# Side-chain changes in a nanobody modelled against ClpS

The surface covered by this nanobody lay mainly across two helical stretches of ClpS, the ATP-dependent Clp protease adapter protein, where hydrophobic side chains sat beside acidic ones. All structures and outcomes described here came from computation, and none from experiment.

Target sequence: MTDSNVALKPKTVTKPKPEKPRLYKVLLLNDDYTPREFVTLVLKAVFRMSEETGRRVMMTAHKFGTAVVVVCTRDIAETKAKEAIDLAKDAGFPLMFTTEPEE

Starting nanobody sequence: QVQLVETGGGLVQPGGSLRLSCTASGFTFALGSMNWVRQAPGKGLEWLSGIRGYTGTTYYVDSVKGRFTISRDNAKNTLYLQMNSLQPDDTAVYFCARTAPGGFGSIRGLDYWGQGTQVTVSS

This is the structural model for those sequences.
Amino acid sequence: MTDSNVALKPKTVTKPKPEKPRLYKVLLLNDDYTPREFVTLVLKAVFRMSEETGRRVMMTAHKFGTAVVVVCTRDIAETKAKEAIDLAKDAGFPLMFTTEPEE
Amino acid sequence: QVQLVETGGGLVQPGGSLRLSCTASGFTFALGSMNWVRQAPGKGLEWLSGIRGYTGTTYYVDSVKGRFTISRDNAKNTLYLQMNSLQPDDTAVYFCARTAPGGFGSIRGLDYWGQGTQVTVSS
Repeated sequence: MTDSNVALKPKTVTKPKPEKPRLYKVLLLNDDYTPREFVTLVLKAVFRMSEETGRRVMMTAHKFGTAVVVVCTRDIAETKAKEAIDLAKDAGFPLMFTTEPEE
Repeated sequence: QVQLVETGGGLVQPGGSLRLSCTASGFTFALGSMNWVRQAPGKGLEWLSGIRGYTGTTYYVDSVKGRFTISRDNAKNTLYLQMNSLQPDDTAVYFCARTAPGGFGSIRGLDYWGQGTQVTVSS
């Protein structure tokens, strides 16, 4: 239980230990301009989805506004999100992926 | 792993034509922006032509416009360069190379290269 008003925690009277890497979600955000076929291609290319899985994730974002694409380490999440965003920029689409910590 | 393999080079007389092919694997070819680059004997790399992934928009250096045509067949994962009206100064090793996402516009943005194919234009 963290104390939100004080400070801090003397938390660490001991030497820090290595912790498990914090995992991050990559989220696909829906937009009204990017063709569905292009979204599916990016999901296949960057996130190694099958055609079926890529279409399902794309439709989830269409129906609900966002879809979780993958959960992985921070560095991988940020790298793959940037790659996907750059492919979309190269093709002239506003397609967006974001990263956020998994809870 | 990404692999790019060029074929179609050879010896041709001045004024002749050749078509180069580059077969790609290990990535989603339809999204990959692709390029042709050459290196003449004793010289540096010269970017010649590019074609964007998805849109297929083509680009050429001025010295080859009207003579060279870049194209792609996404069903065959193959990039092409049709070279017409070849002259001796077109003699070089020709490479295909992929543009890294976001790397368009710079030879430094080419992340994977083939081994090259020799084109020799001589009488």

Numbering ran sequentially along each chain and followed no antibody scheme. In the binder's first antigen-binding loop, CDR1, T28 rested on target A45, and L31 on target F38, L41 and V42. In CDR2, R52 hydrogen-bonded to the backbone of target D90, Y54 lay against target F38, L41 and F93, and T55 met target A91. In CDR3, P101 contacted target E83 and L87, while the backbone of G102 hydrogen-bonded to target D90.

Each variant was made from, and compared with, the template, meaning the best design up to that point. All changes were in the binder.

## G32Y

G32 in CDR1 had no steady contact with the target. Its change to tyrosine was predicted to enhance affinity, and the variant became the template. The new ring lay against target L87, probably covering hydrophobic surface that glycine could not reach. Elsewhere, binder P101 gained contact with target D86, while binder Y54 lost contact with target L41.

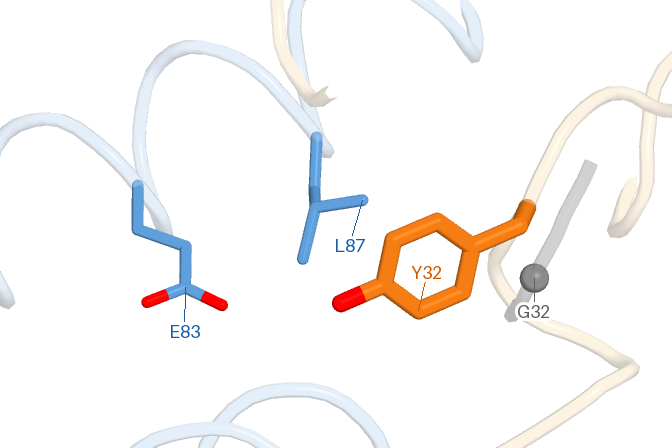
G32Y beside target E83 and L87, with the old side chain in gray, the new one in orange and target residues in blue. Only one of the repeated predictions is pictured each time, with dashes for its possible hydrogen bonds; the discussion ignores those that don't recur across predictions.

## Y54E

Y54 in CDR2 now rested on target F38 and F93. The glutamate variant was predicted to bind far less tightly than the template and could not be placed reliably on the target. A likely reason was that a charged carboxylate made a poor substitute for an aromatic ring beside phenylalanines.

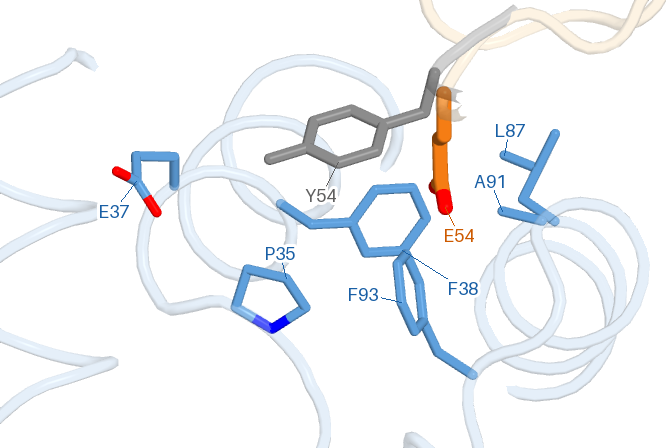
Y54E laid onto the template's pose, with target P35, E37, F38, L87, A91 and F93.

## P101Q

P101 in CDR3 touched target E83, D86 and L87. After the change to glutamine, the modelled interface was plausibly much less stable, and no dependable binding position emerged. Proline restricts the backbone and offers a compact nonpolar ring, and the flexible, polar glutamine may have removed both advantages.

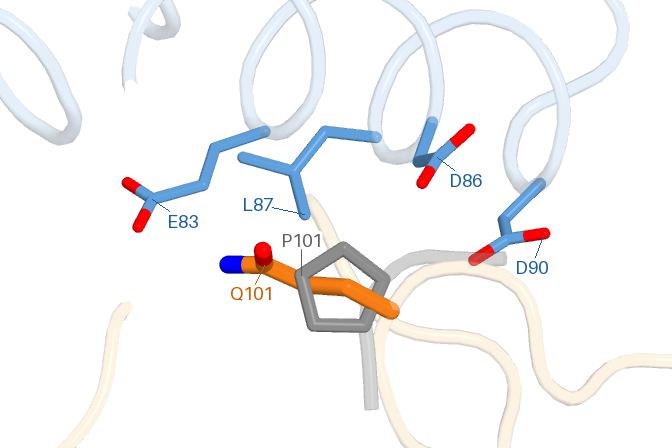
P101Q with target E83, D86, L87 and D90.

## G102A

Binder G102 hydrogen-bonded through its backbone to target D90. Once alanine took its place, the binder was expected to bind far more loosely, and its position became uncertain. Alanine adds only a methyl group, which suggested either very little room or a backbone conformation that favored glycine.

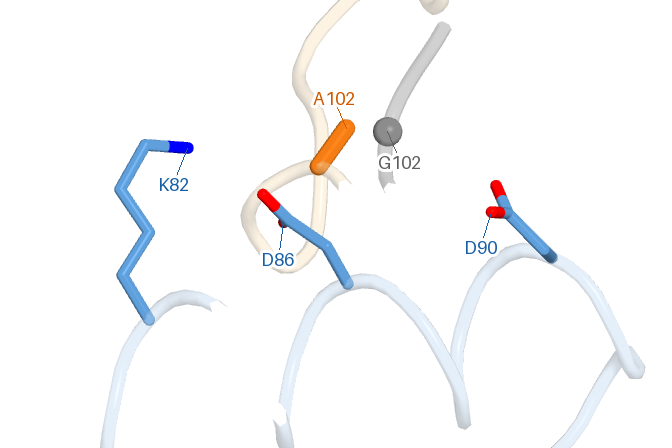
G102A superimposed on the template's pose, near target K82, D86 and D90.

## L31G

L31 in CDR1 reached both helical stretches, contacting target F38, L41, V42 and L87. The change to glycine was classed by computation as strongly affinity-reducing. No trustworthy arrangement of the complex remained, probably because removing the side chain emptied a central hydrophobic part of the interface.

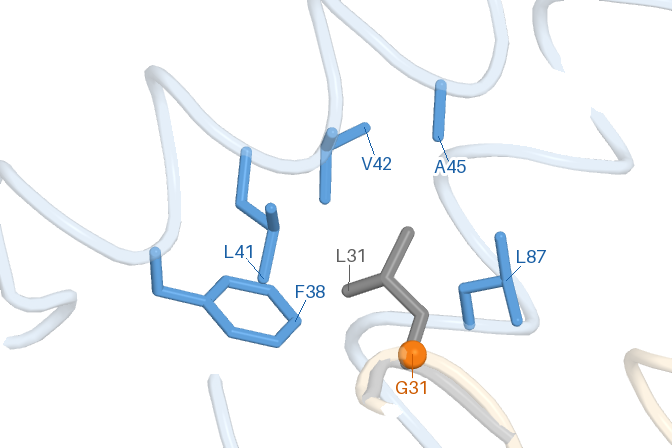
L31G laid onto the template's pose, with target F38, L41, V42, A45 and L87.

## R52H

R52 in CDR2 formed a hydrogen bond to the backbone of target D90. The histidine variant was predicted to bind about as tightly as the template, which kept its arginine. H52 only grazed D90, while binder Y54 regained contact with target L41. Either the hydrogen bond contributed little or the recovered contact offset its loss.

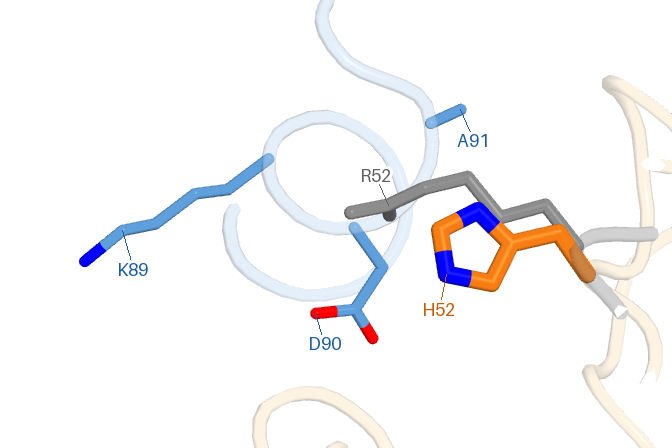
R52H beside target K89, D90 and A91.

## A100S

A100 in CDR3 made only glancing contact with target D90. With serine there, the computed interface was plausibly as stable as before, and the change was not kept. S100 was equally marginal, so its hydroxyl apparently found no useful partner on the target.

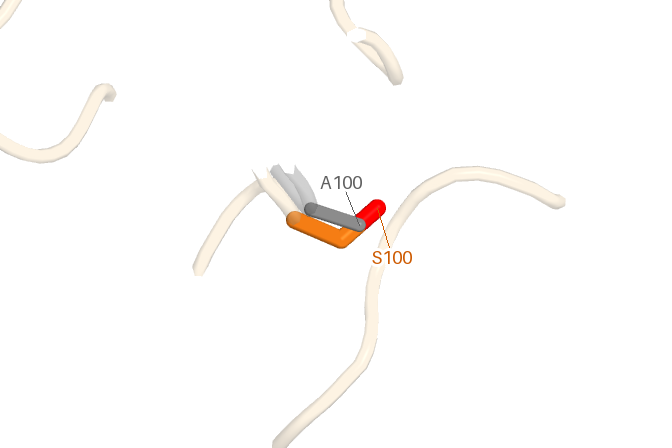
A100S, with no target residue near enough to be drawn.

## G53A

G53 in CDR2 lacked any consistent contact with the target. With alanine in its place, the binder was expected to bind more tightly, and the template now carried G32Y/G53A. The added methyl group rested on target A91. Binder Y54 also gained contact with target P35, T55 with target F93, and F104 with target D90, although binder P101 lost target D86. Alanine may have filled a small gap while steadying the loop.

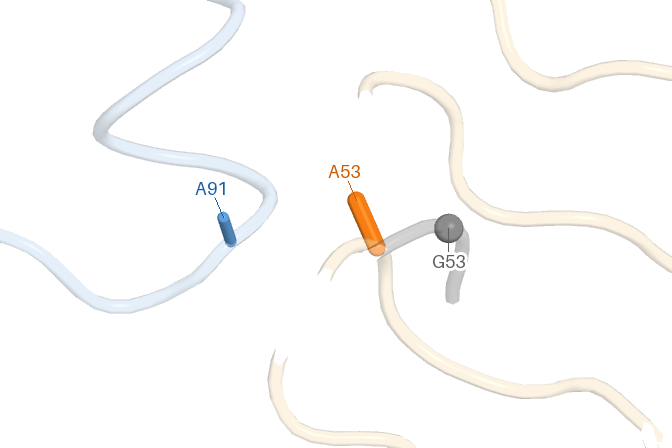
G53A beside target A91.

## P101H

In this template, binder P101 lay against target L87. Its change to histidine was predicted to reduce affinity greatly, leaving no reliable placement from which to read contacts. Histidine has a ring but, like glutamine, is larger and more polar than proline and does not tie back to the backbone. Proline's fit or rigidity therefore seemed important.

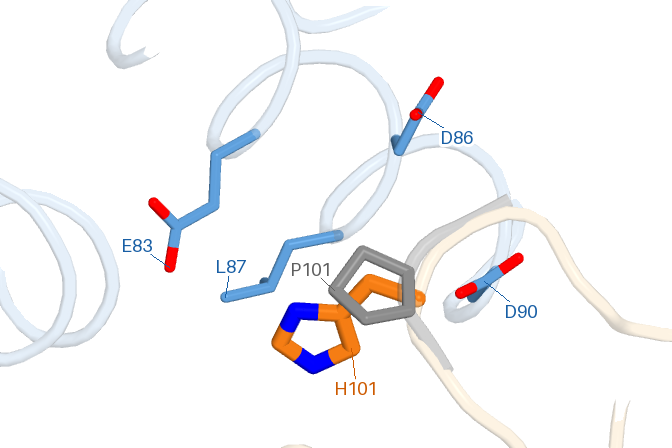
P101H with target E83, D86, L87 and D90.

## Y32T

Binder Y32 rested on target L87. The threonine variant was modelled as binding far less tightly than the template. T32 made no steady contact with the target, and binder A53 lost its contact with target A91. The short, branched side chain probably could not reach L87, and the effect seemed to extend to CDR2.

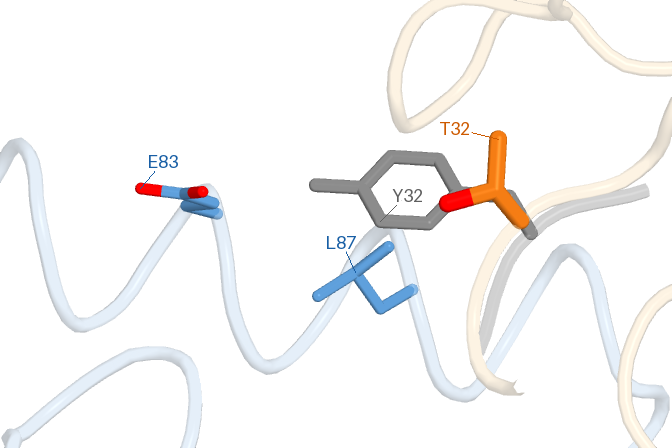
Y32T near target E83 and L87.

## G102K

The backbone of binder G102 still formed its hydrogen bond to target D90. After the change to lysine, the modelled interface was plausibly far less stable, and the binder had no well-defined position. A positive charge might seem suited to target D86 and D90, but any attraction was apparently outweighed by crowding or backbone strain.

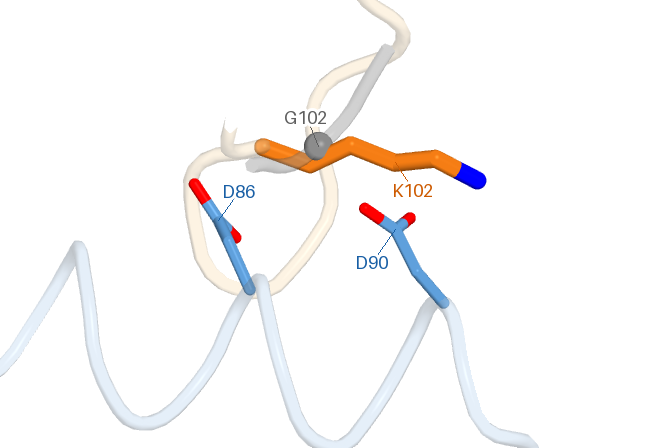
G102K superimposed on the template's pose, with target D86 and D90.

## G102A on the G32Y/G53A template

Binder G102, the backbone partner of target D90, was again changed to alanine, this time with A53 present. Once the change was made, the binder was expected to bind much more loosely, and again it could not be positioned with confidence. The contacts gained with A53 did not appear to relax the need for glycine in CDR3.

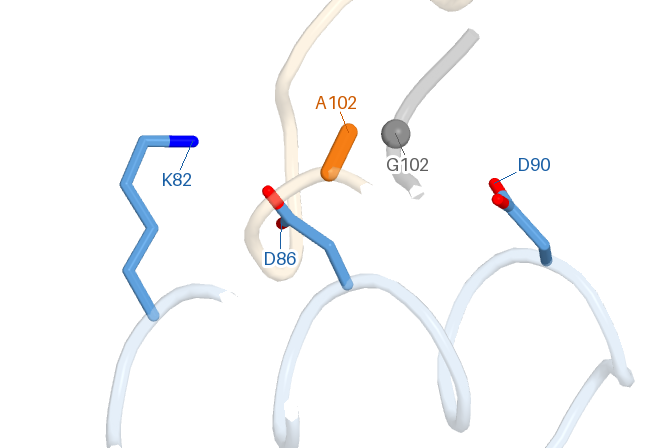
G102A laid onto the G32Y/G53A template's pose, with target K82, D86 and D90.

## G102Y

Tyrosine was next placed at binder position 102, where glycine hydrogen-bonded to target D90. The prediction classed this change as strongly affinity-reducing and gave no credible binding geometry. Small, charged and aromatic replacements had all fared alike, suggesting that the difficulty lay in having a side chain here at all.

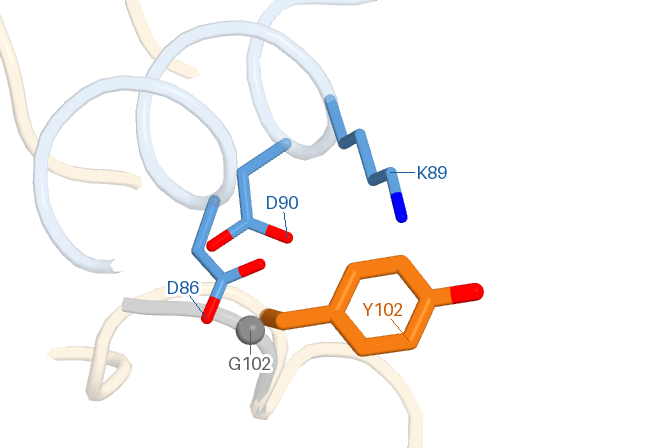
G102Y with target D86, K89 and D90.

## Y32H

The ring of binder Y32 contacted target L87. The histidine variant was predicted to bind about as tightly as the template, and tyrosine was retained. H32 preserved the contact with L87, which implied that a flat ring mattered more than the tyrosine hydroxyl.

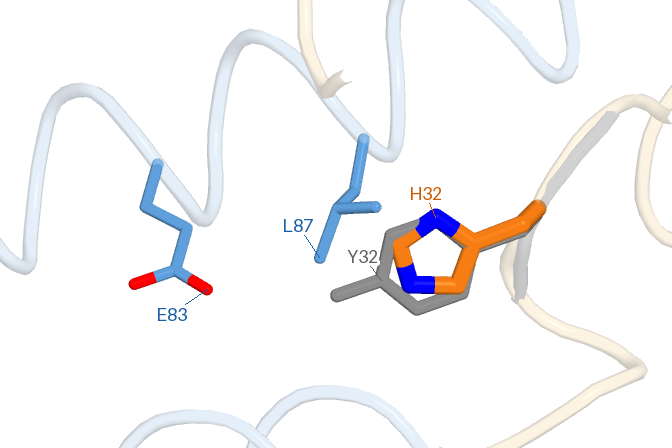
Y32H beside target E83 and L87.

## L31I

Binder L31 sat among target F38, L41, V42 and L87. After the change to isoleucine, the computed interface was plausibly less stable. I31 kept F38 and L41 but lost V42 and L87, and a new hydrogen bond from binder Y54 to target E37 did not make up the difference. Isoleucine is an isomer of leucine that branches closer to the backbone, so shape probably counted here as well as hydrophobicity.

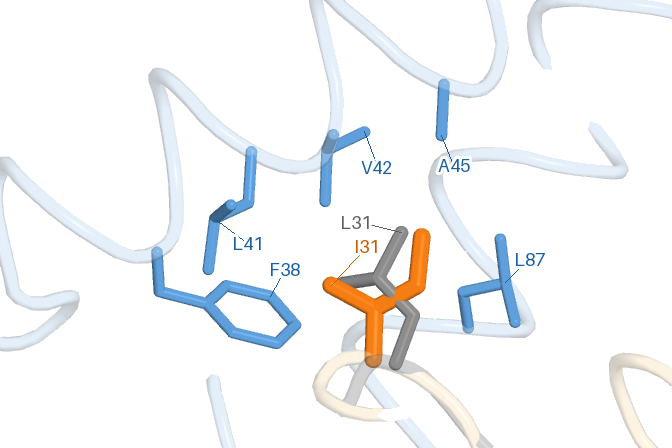
L31I with target F38, L41, V42, A45 and L87.

## A30I

A30 in CDR1 only brushed target L41. Once isoleucine replaced it, the binder was expected to bind far more tightly, and A30I/G32Y/G53A became the template. I30 packed against L41, probably burying nonpolar surface that alanine had left exposed. Binder Y54 gained a hydrogen bond to target E37, while binder T28 and T55 lost their contacts with target A45 and F93, respectively. The same hydrogen bond had appeared with L31I, so it was unlikely to explain the gain alone.

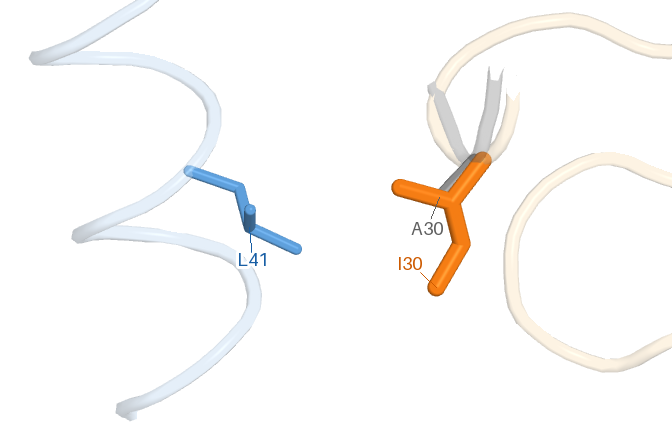
A30I beside target L41.

## Y32S

Binder Y32 still lay against target L87 in the new template. Its change to serine was predicted to reduce affinity. S32 had no lasting contact with the target, consistent with the view that a hydroxyl on a short side chain could not stand in for the ring.

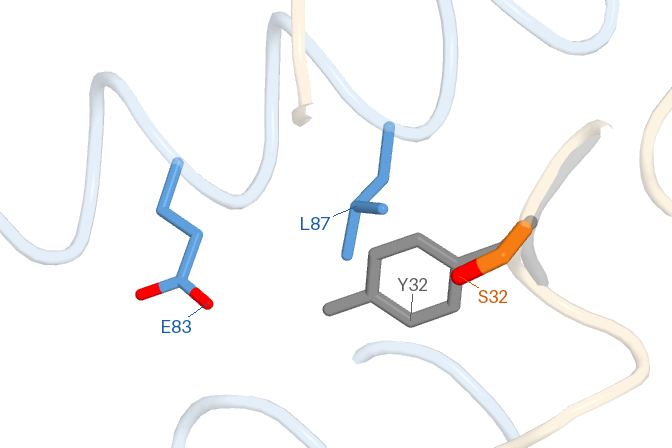
Y32S near target E83 and L87.

## Y32Q

Binder Y32, the partner of target L87, was then changed to glutamine. This variant was modelled as binding less tightly than the template. Q32 made only faint contact with L87. Although longer than serine or threonine, glutamine probably lacked the broad, rigid face that tyrosine and histidine presented.

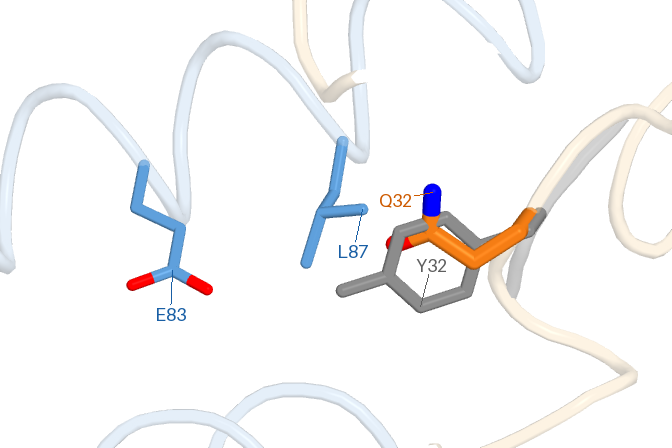
Y32Q with target E83 and L87.

## R52Y

Binder R52 hydrogen-bonded to the backbone of target D90 and by now also rested on target A91. After the change to tyrosine, the modelled interface was plausibly far less stable, and the template stood. Y52 scarcely reached D90. Binder A53 lost target A91, and binder Y54 lost both its contact with target P35 and its hydrogen bond to target E37. Because histidine had given up the D90 bond without evident cost in an earlier template, the likelier cause was that the bulkier ring disturbed its CDR2 neighbors.

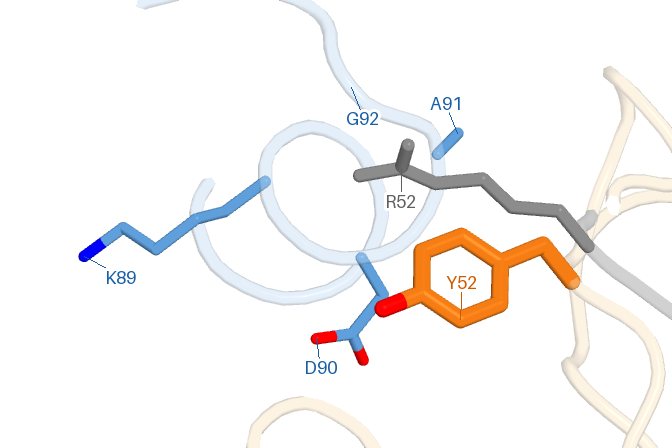
R52Y with target K89, D90, A91 and G92.

## A30I/G32Y/G53A

The best design of the series carried A30I/G32Y/G53A. It was predicted to bind far better than the starting nanobody, and its interface was modelled with confidence.

Final nanobody sequence: QVQLVETGGGLVQPGGSLRLSCTASGFTFILYSMNWVRQAPGKGLEWLSGIRAYTGTTYYVDSVKGRFTISRDNAKNTLYLQMNSLQPDDTAVYFCARTAPGGFGSIRGLDYWGQGTQVTVSS

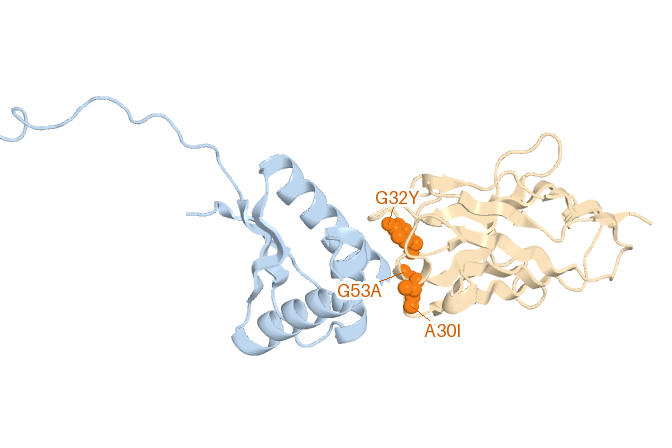
The whole final complex, with the target in pale blue, the binder in pale orange and the side chains of A30I/G32Y/G53A as orange spheres.

On this face of ClpS, the predictions favored close-fitting nonpolar contacts supported by hydrogen bonds to acidic residues. In the binder's CDR1, that meant a substantial hydrophobic side chain such as isoleucine at position 30 against target L41, leucine at 31 spanning target F38, L41, V42 and L87, and a tyrosine or histidine ring at 32 against target L87. In CDR2, they favored alanine at 53 against target A91 and tyrosine at 54, which contacted target P35, F38, L41 and F93 and hydrogen-bonded to target E37. In CDR3, they favored proline at 101 against target L87 and glycine at 102, whose backbone joined that of binder F104 in hydrogen-bonding to target D90.

Histidine at binder position 52 and serine at 100 were tolerated in the template where they were tried. The predictions argued against removing the side chain or moving its branch at 31, replacing the ring at 32 with a short or flexible polar group, placing tyrosine at 52 or glutamate at 54, exchanging proline at 101 for a larger polar residue, and adding any of the tested side chains at 102.